How does a small protein hold on to a patch that is greasy in the middle and charged at both ends? That is the problem posed by this bacterial Ig-like domain-containing protein from Muribaculum. The target's exposed strand offers Gly95, Ile96, Val97 and Ile98, whose backbone can pair with a neighboring strand and whose side chains prefer oily company. Beside one end lie the acids Glu66, Glu92 and Asp93, with Met94 close by. Toward the other lie Lys99, Lys103 and Tyr104. A binder must satisfy both characters at once.

The binder here is a 65-residue miniprotein. Its first strand, rich in tyrosine, runs along the target's strand, while a second strand and a helix add contacts at the edges. Every structure and every outcome below is a computer prediction; none has been measured in a laboratory.

Target sequence: MASKRHISNSPYILFDGPSKPTPISRLVDSVVELQAVTLQPESSSFSVNSGVAAFTLTNDSERNIEFGVRYLIGFKGSDGIWYRLPHPGIWEDMGIVIKPTGKYTIKAALNPKLNRNKPGTYRLYKQIQFTDEEAPVWLMTEFRLE

Starting binder sequence: SDFYYYYQRVPDKNGDGYVTLFLERDDDGNWIVYIVDPNGDVTETPLEDADPEDRANAERILAVA

Co-folded model of the target and the binder:
């Protein structure tokens, strides 16, 4: 019986509009942990006022991986559900390929002027694909704001 | 030091349709623009020598990435 109003108590979005934060579960079916492809924050924490959080995507596999510029940031509501931190604007339609042994820095915007980001644990979700497979997968890593 | 490149389909400046622009660093760290047309023919040009439209597309990619 869900009687809580965790979405209405969200610290991350100034909701004057009709929409509510979208649960991550509606956007990401599942996440995987790959042995040879990893996603890690470049710092133990980032400031709640930071414009950007940087993450390293490392390809230690023998295959090329590819991905676009899109990502999702999740915050945990008081109901225990992970919700999407909205991203303003439009994603550029371009691709990045990381060759075997390669690395790439993902610069995730935190939008502190739009969001009232609070201290706590957040998640970065990044969809990637091995170029020799048709199905993409979601990677996830946790990071902190302080 | 890390092995990666960018790509984007862009309008073909020499006709209707699209070509694929690839952007990759060479061994000296310079950006190289590769244009692959629908026939699979490849031209490569250092970013500094690319014509204005190809350079603009590449610089837009770098600004977004």
């Amino acid at each position: 019986m869900a009687s809580k109003r965790h979405i209405s108590n969200s610290p991350y979005i100034l909701f004057d509009g009709p929409s509510k934060p979208t649960p991550i579960s509606r956007l990401v079916d599942s996440v995987v942990e790959l042995q040879a492809v990893t996603l890690q924050p470049e710092s133990s924490s980032f400031s709640v006022n930071s414009g950007v959080a940087a993450f390293t995507l490392t390809n230690d596999s023998e295959r090329n991986i590819e991905f676009g510029v899109r990502y999702l940031i999740g915050f945990k509501g008081s109901d225990g559900i992970w919700y999407r931190l909205p991203h303003p604007g439009i994603w550029e339609d371009m691709g990045i390929v990381i060759k075997p042994t390669g690395k790439y820095t993902i610069k995730a915007a935190l939008n502190p002027k739009l969001n009232r980001n609070k201290p706590g644990t957040y998640r970065l979700y990044k969809q990637i694909q091995f170029t020799d497979e048709e199905a993409p997968v979601w990677l996830m890593t946790e990071f902190r704001l302080e | 030091s890390d092995f990666y490149y960018y790509y984007q389909r862009v309008p073909d400046k020499n006709g209707d349709g699209y070509v694929t622009l690839f952007l990759e660093r060479d061994d000296d760290g310079n950006w190289i623009v590769y244009i692959v047309d629908p026939n699979g023919d490849v031209t490569e040009t250092p970013l500094e020598d690319a014509d204005p439209e190809d350079r603009a597309n590449a610089e837009r990619i770098l600004a977004v990435a």

The starting binder is the first incumbent. Each step mutates the incumbent of the moment, and a variant replaces it only if it is predicted to do better.

### Step 1: Positions 4, 8, 64 and 65

Does Tyr4Asp + Gln8Leu + Val64Leu + Ala65Leu disrupt the binder's association with the target? Yes, the model expects a large disruption, and the incumbent stays. In the incumbent, Tyr4 packs against the target's Ile98 and Tyr104, Gln8 hydrogen-bonds to Glu92 and to the backbone of Asp93, and Val64 leans on Glu92 and Met94. Ala65 only grazes the target. The variant has no reliably predicted pose, so its new contacts can't be read. A negative charge at position 4, next to oily Ile98, is a plausible cost, but the four mutations were not separated.

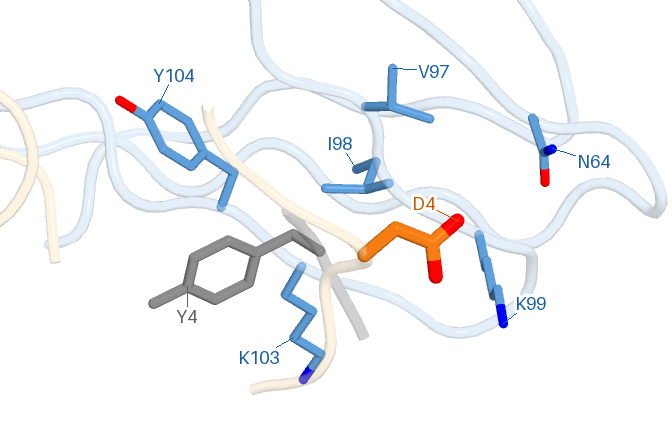
Close-up of Tyr4Asp near the target's Ile98, Lys103 and Tyr104, with the old side chain gray, the new one orange and the target's residues blue. Throughout, dashed lines are the polar contacts of just the one model drawn; the text counts only contacts that most of the models share.

### Step 2: Positions 6 and 7

Briefly: Tyr6Phe + Tyr7Asp and predicted binding? Impairs it, by a wide margin, so the incumbent is kept. Tyr6 packs on the target's Met94, Ile96 and Tyr104 and hydrogen-bonds to Tyr104. Tyr7 hydrogen-bonds to Glu66, pairs with Gly95 through its backbone, and covers Gly95 and Val97. With the pair changed, the model cannot place the binder with confidence. Asp7 would bring a negative charge toward the negative Glu66, so repulsion is a reasonable suspicion.

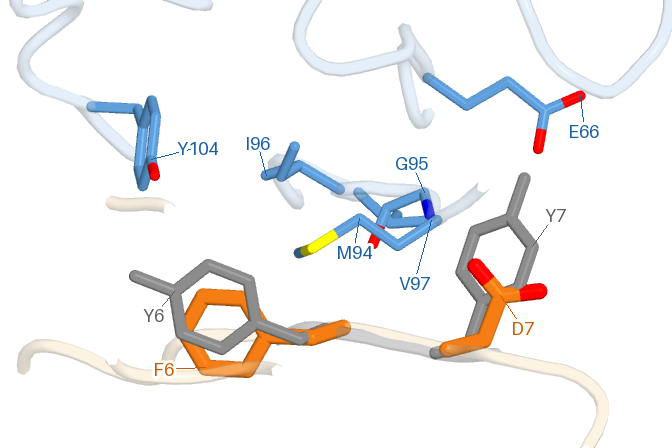
Close-up of Tyr6Phe and Tyr7Asp, laid onto the earlier design's pose, near the target's Glu66, Met94, Ile96 and Tyr104.

### Step 3: Positions 2, 6, 8 and 24

Does the Asp2Trp + Tyr6Met + Gln8Met + Glu24Ile variant weaken or strengthen the predicted association of the binder with the target? It weakens it greatly, and the incumbent remains. Asp2 packs on the target's Lys103, and Glu24, on the binder's second strand, forms a salt bridge with Lys99. Tyr6 and Gln8 hold the contacts already described. The prediction offers no dependable view of the replacements. Ile24 carries no charge to pair with Lys99, and Met8 is a poor substitute for a hydrogen-bonding glutamine; either loss could contribute.

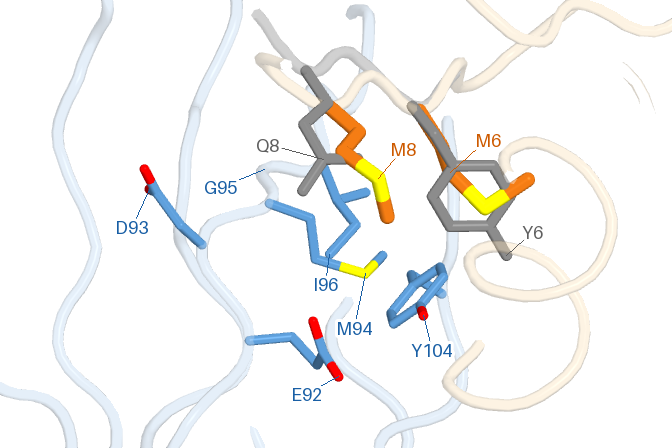
Close-up of Tyr6Met and Gln8Met near the target's Glu92, Asp93, Met94 and Ile96.

### Step 4: Positions 24, 39, 43 and 57

Does Glu24Asp + Asn39Asp + Thr43Val + Asn57Ile disrupt the association? Yes, the prediction is plainly worse, though not drastically, and the incumbent holds. Asp24 keeps the salt bridge with the target's Lys99, as its retained negative charge would suggest. The other three positions have no steady contact with the target before or after. What disappears lies elsewhere: Phe3 no longer packs on Lys99, and Gln8 loses its hydrogen bond to Glu92. The contacts don't show which mutation causes those losses.

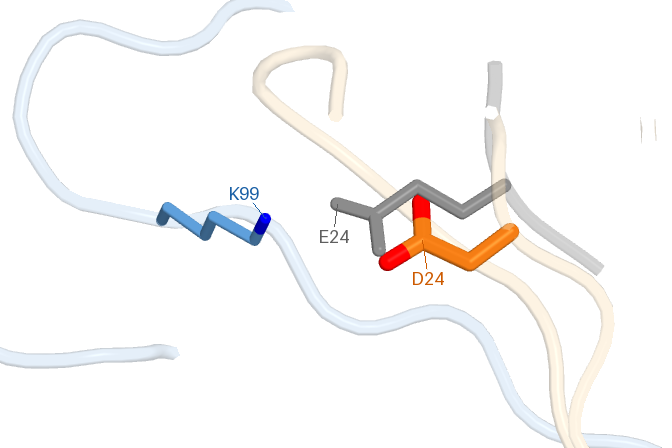
Close-up of Glu24Asp near the target's Lys99.

### Step 5: Positions 2 and 5

Briefly: Asp2Ala + Tyr5Met and predicted binding? Impairs it severely; the incumbent stands. Tyr5 pairs with the target's Val97 through its backbone and packs on Val97 and Lys99. Met5 keeps the backbone pairing but loses the packing, and Ala2 no longer reaches Lys103. Phe3 also loses its packing on Lys99, and Gln8 its hydrogen bond to Glu92. The likely lesson is that backbone pairing alone doesn't make up for lost side-chain contact, though the two mutations can't be told apart.

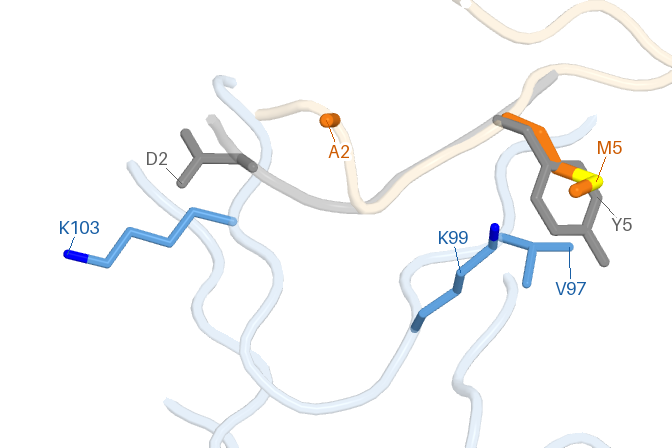
Close-up of Asp2Ala and Tyr5Met near the target's Val97, Lys99 and Lys103.

### Step 6: Positions 4 and 6

Does the Tyr4Phe + Tyr6Trp variant weaken or strengthen the modelled association? It weakens it by a large margin, leaving the incumbent in place. Tyr4 sits against the target's Ile98 and Tyr104, and Tyr6 against Met94, Ile96 and Tyr104. Both replacements are aromatic, yet no trustworthy arrangement emerges. Tryptophan is bulkier than tyrosine and may be hard to accommodate, but that remains a guess because position 4 changes too.

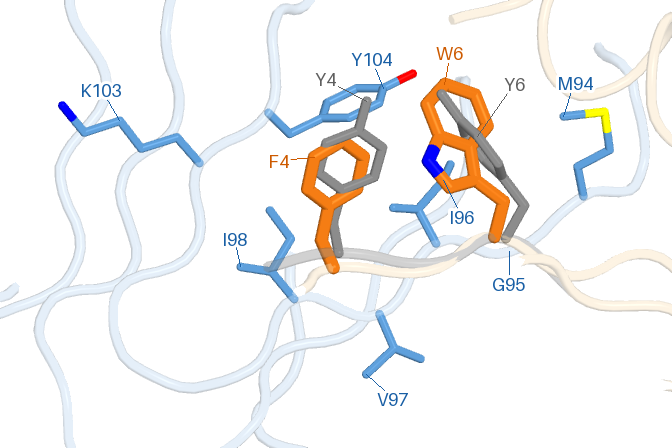
Close-up of Tyr4Phe and Tyr6Trp near the target's Met94, Ile96, Ile98 and Tyr104.

### Step 7: Positions 5 and 24

Does Tyr5Phe + Glu24Ser disrupt the association? Yes, a large disruption is predicted, and the incumbent is retained. Tyr5 covers the target's Val97 and Lys99, while Glu24 pairs with Lys99 by charge. The variant's pose is too uncertain to interpret. Phe5 keeps the aromatic ring, whereas Ser24 cannot form a salt bridge, so the lost charge is the more obvious suspect. No variant here tests it alone.

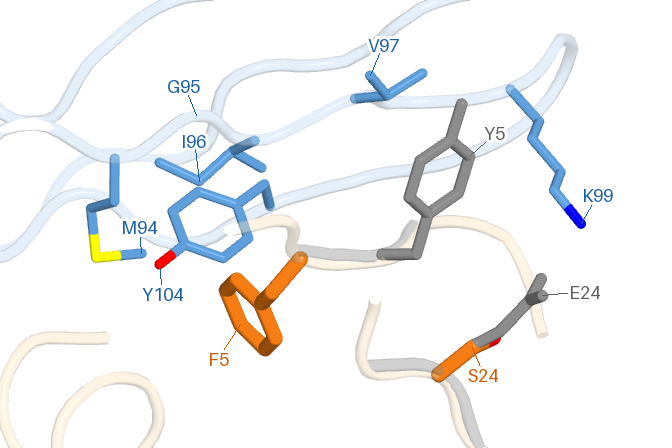
Close-up of Tyr5Phe and Glu24Ser, laid onto the earlier design's pose, near the target's Val97 and Lys99.

### Step 8: Positions 3, 7, 8 and 60

Briefly: Phe3Ile + Tyr7Gln + Gln8His + Arg60Lys and predicted binding? Impairs it heavily, so nothing changes in the incumbent. Phe3 pairs with the target's Lys99 through its backbone and packs on Lys99 and Gly102. Arg60, on the binder's helix, makes a salt bridge with Glu92. Tyr7 and Gln8 anchor the stretch between. The model gives no usable pose for the result. Gln7 lacks the aromatic surface that Tyr7 lays on Val97, one possible cost among several.

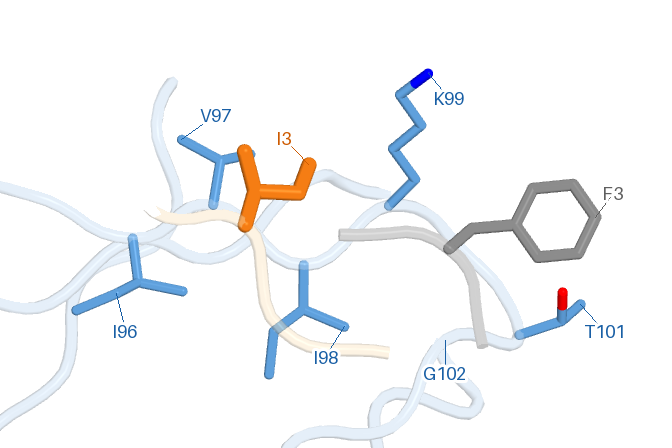
Close-up of Phe3Ile, laid onto the earlier design's pose, near the target's Lys99, Thr101 and Gly102.

### Step 9: Positions 3, 4, 5 and 6

Does the Phe3Met + Tyr4Phe + Tyr5Asp + Tyr6Phe variant weaken or strengthen the predicted association? It weakens it, again by a lot, and the incumbent continues. These four neighbors together cover the target from Met94 to Tyr104, and Phe3 and Tyr5 also contribute backbone pairing. Once all four change, the predicted placement can't be relied on. Asp5 puts a charge where Tyr5 had packed on oily Val97, which probably doesn't help.

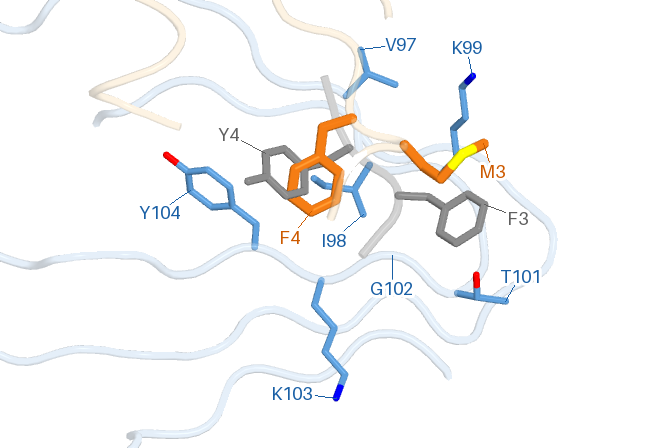
Close-up of Phe3Met and Tyr4Phe near the target's Ile98, Lys99, Gly102 and Tyr104.

### Step 10: Positions 2, 7, 8 and 60

Does Asp2Arg + Tyr7His + Gln8Ala + Arg60Gln disrupt the association? Yes, strongly, according to the model, and the incumbent survives. The target's Glu92 is held from two sides, by Gln8's hydrogen bond and Arg60's salt bridge. Ala8 can't offer a side-chain hydrogen bond, and Gln60 has no charge for a salt bridge. Losing both partners of Glu92 may matter, but Asp2 and Tyr7 change as well, and the variant has no firm pose to inspect.

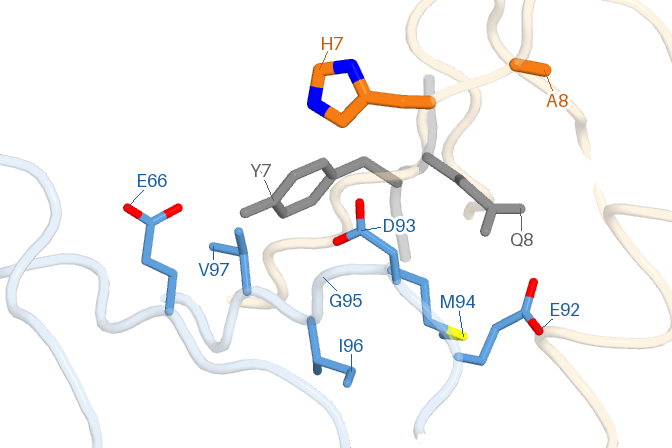
Close-up of Tyr7His and Gln8Ala, laid onto the earlier design's pose, near the target's Glu66, Glu92, Asp93 and Val97.

### Step 11: Positions 6 and 7

Briefly: Tyr6Asp + Tyr7Trp and predicted binding? Impairs it, and the drop is large; the incumbent is unchanged. Tyr6 rests on the target's Met94 and Ile96, a greasy setting that suits a charged aspartate badly. Tyr7 supplies the hydrogen bond to Glu66 and packing on Gly95 and Val97. The model commits to no clear arrangement for the pair, so the share owed to Trp7 is unknown.

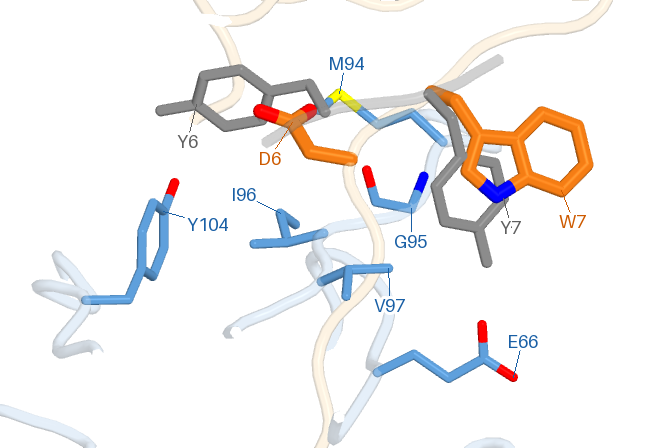
Close-up of Tyr6Asp and Tyr7Trp, laid onto the earlier design's pose, near the target's Glu66, Met94, Ile96 and Val97.

### Step 12: Positions 6 and 60

Does the Tyr6His + Arg60Lys variant weaken or strengthen the modelled association? It weakens it considerably, and the incumbent stays put. Lys60 keeps the positive charge that Arg60 uses to pair with the target's Glu92. His6 is more polar than tyrosine, a doubtful match for Met94 and Ile96. That makes position 6 the likelier source of trouble, but without a confident structure the two can't be separated.

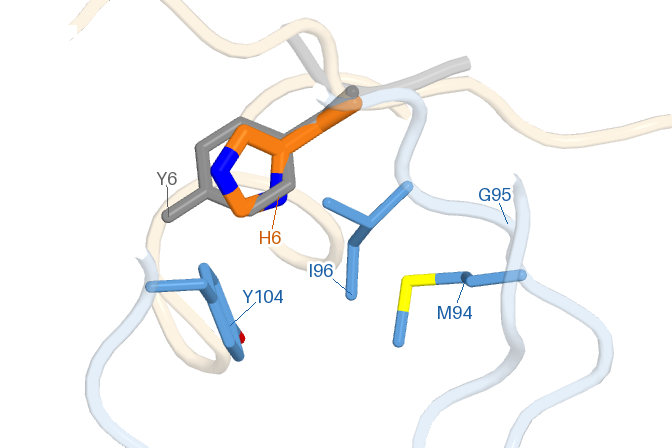
Close-up of Tyr6His near the target's Met94, Ile96 and Tyr104.

### Step 13: Positions 3 and 45

Does Phe3Asp + Thr45Ser disrupt the association? No, association is predicted to be promoted, by a plain margin. Both mutations are carried forward in a new incumbent. Asp3 keeps the backbone pairing with the target's Lys99 but gives up Phe3's packing on Lys99 and Gly102. Position 45 has no steady contact with the target either way. A negative charge near positive Lys99 may be favorable, but no salt bridge is predicted there, so the contacts leave the gain largely unexplained.

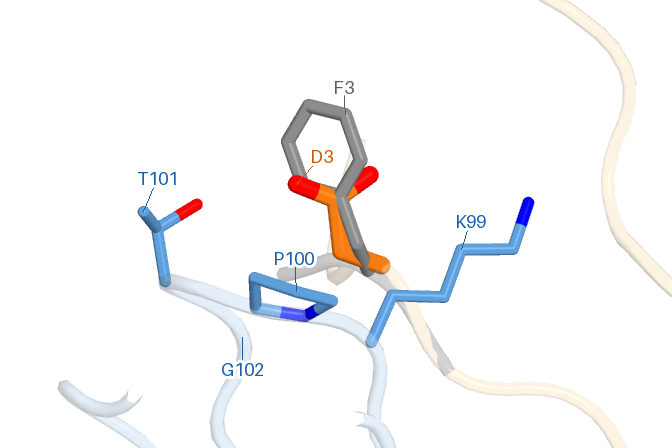
Close-up of Phe3Asp near the target's Lys99, Thr101 and Gly102.

### Step 14: Positions 4, 7, 8 and 24

Briefly: Tyr4Ile + Tyr7Ser + Gln8Lys + Glu24Gln and predicted binding? Impairs it sharply, so the incumbent with Asp3 and Ser45 stays. This time the contacts can be read. Ile4 keeps the target's Tyr104 but loses Ile98. Ser7 keeps only the backbone pairing with Gly95. Lys8 gains a salt bridge with Glu92 but loses the hydrogen bond to Asp93's backbone and the packing on Met94. Gln24 hardly reaches Lys99, and Tyr6 lets go of Tyr104. One new salt bridge apparently can't repay so much lost contact.

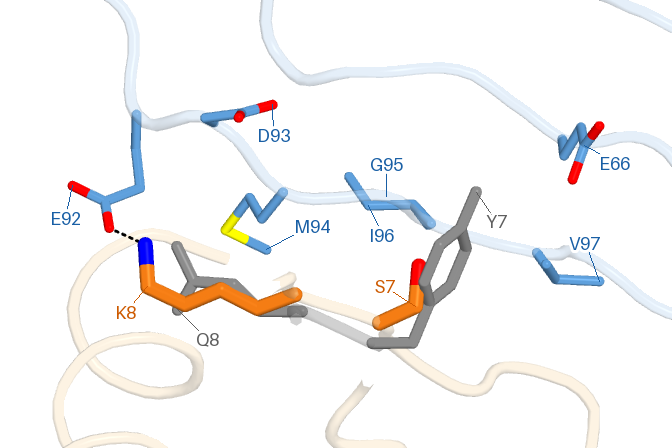
Close-up of Tyr7Ser and Gln8Lys near the target's Glu66, Glu92, Asp93 and Val97.

### Step 15: Positions 2 and 6

Does the Asp2Asn + Tyr6Leu variant weaken or strengthen the predicted association? It does neither: the two designs come out about level, and the incumbent is kept. In this incumbent Asp2 has no steady contact; Asn2 gains a hydrogen bond to the target's Lys99. Leu6 still packs on Met94 and Ile96 but gives up Tyr104, hydrogen bond included. Tyr4 adds packing on Ile96, while Val64 loses Met94. Leucine's oily side chain plausibly suits Met94 and Ile96, and the gains and losses seem to balance.

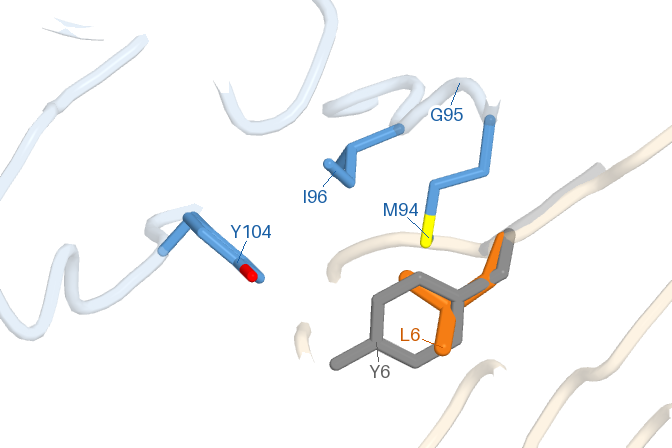
Close-up of Tyr6Leu near the target's Met94, Ile96 and Tyr104.

### Step 16: Positions 3, 4, 6 and 65

Does Asp3Glu + Tyr4Met + Tyr6Thr + Ala65Arg disrupt the association? Yes, a large loss is predicted, and the incumbent is not replaced. Asp3 pairs with the target's Lys99 through its backbone, Tyr4 and Tyr6 cover the greasy strand and Tyr104, and Ala65 makes only marginal contact. The new pose is unresolved. Thr6 is small and partly polar, so it probably covers Met94 and Ile96 less well, though Glu3, Met4 and Arg65 could each share the blame.

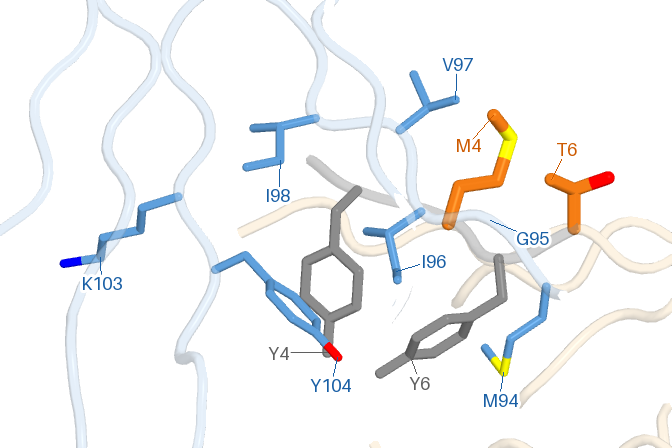
Close-up of Tyr4Met and Tyr6Thr, laid onto the earlier design's pose, near the target's Met94, Ile96, Ile98 and Tyr104.

### Step 17: Positions 2, 6, 7 and 24

Briefly: Asp2Glu + Tyr6Gln + Tyr7Leu + Glu24Gly and predicted binding? Impairs it, far below the incumbent, which stays. Tyr7's hydrogen bond to the target's Glu66 is beyond leucine, and glycine has no side chain to replace Glu24's salt bridge with Lys99. Gln6 is also more polar than its greasy surroundings. Any of these could weigh on the result, and the lack of a credible pose prevents a finer verdict.

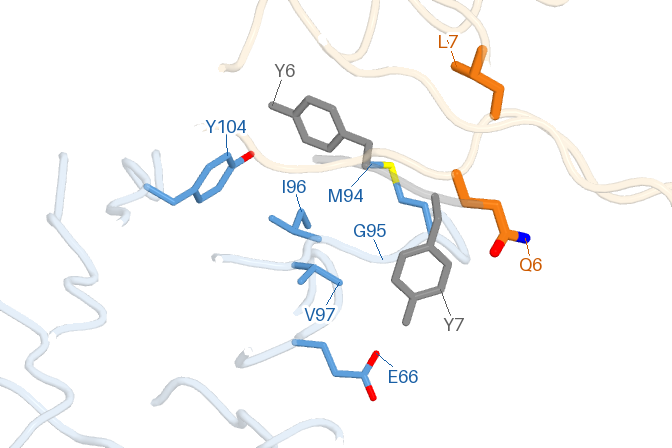
Close-up of Tyr6Gln and Tyr7Leu, laid onto the earlier design's pose, near the target's Glu66, Met94, Ile96 and Val97.

### Step 18: Positions 2, 6, 24 and 53

Does the Asp2Asn + Tyr6Leu + Glu24Asp + Glu53Val variant weaken or strengthen the modelled association? It strengthens it plainly, and all four mutations enter the incumbent. Leu6 packs on the target's Met94 and Ile96, Tyr4 gains Ile96, and Asp24 preserves the salt bridge with Lys99. Asn2 only brushes Lys99, Tyr5 loses its packing there, and position 53 touches nothing steadily. Asp2Asn + Tyr6Leu alone was about neutral, so the gain seems to depend on adding Glu24Asp + Glu53Val. Which of those two matters, and why, the contacts don't reveal.

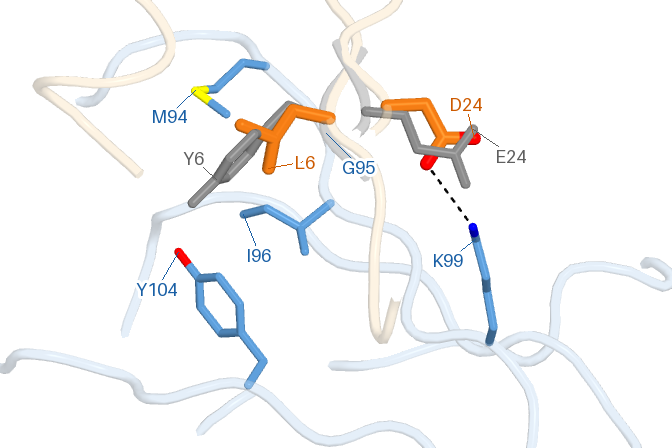
Close-up of Tyr6Leu and Glu24Asp near the target's Met94, Ile96, Lys99 and Tyr104.

### The overall best design

The incumbent after this step is the best design overall, predicted to be far better than the starting binder. It carries Asp2Asn, Phe3Asp, Tyr6Leu, Glu24Asp, Thr45Ser and Glu53Val.

Best binder sequence: SNDYYLYQRVPDKNGDGYVTLFLDRDDDGNWIVYIVDPNGDVTESPLEDADPVDRANAERILAVA

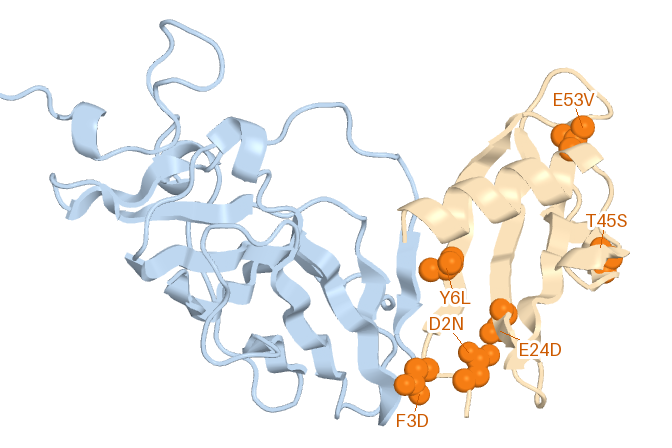
The whole final complex, with the target pale blue, the binder pale orange and the side chains that differ from the start shown as orange spheres.

### What this target wants from a binder

The predictions favor a first strand that pairs with the target's backbone at Gly95, Val97 and Lys99 while its side chains cover the greasy center. Tyr4, Tyr5 and Tyr7 are the positions to keep. Every variant that replaced one of them is predicted to be much worse, though always alongside other mutations. Tyr4 covers Ile96, Ile98 and Tyr104, Tyr5 covers Val97, and Tyr7 adds a hydrogen bond to Glu66.

Position 6 faces Met94 and Ile96 and accepts leucine. The charged or more polar replacements all appear in losing combinations, but so do phenylalanine, methionine and tryptophan, so oiliness alone is no guarantee.

The charged ends want matching partners. Near Glu92 and Asp93, the predictions favor Gln8 for its hydrogen bonds and Arg60 for its salt bridge, with Ile61 and Val64 packing on Met94 beside them. Near Lys99, position 24 should stay acidic: aspartate keeps the salt bridge, while every uncharged substitute falls in a losing group. Aspartate also appears in one weaker variant, so it isn't sufficient by itself. Position 3 seems to tolerate aspartate well, provided its backbone pairing with Lys99 remains.

What to avoid, then, is placing charge against the greasy strand, removing the partners of Glu92 or Lys99, and trading broad tyrosine contact for a single new salt bridge. Changes away from the interface, such as Thr45Ser and Glu53Val, accompany predicted gains, but their own contribution remains open.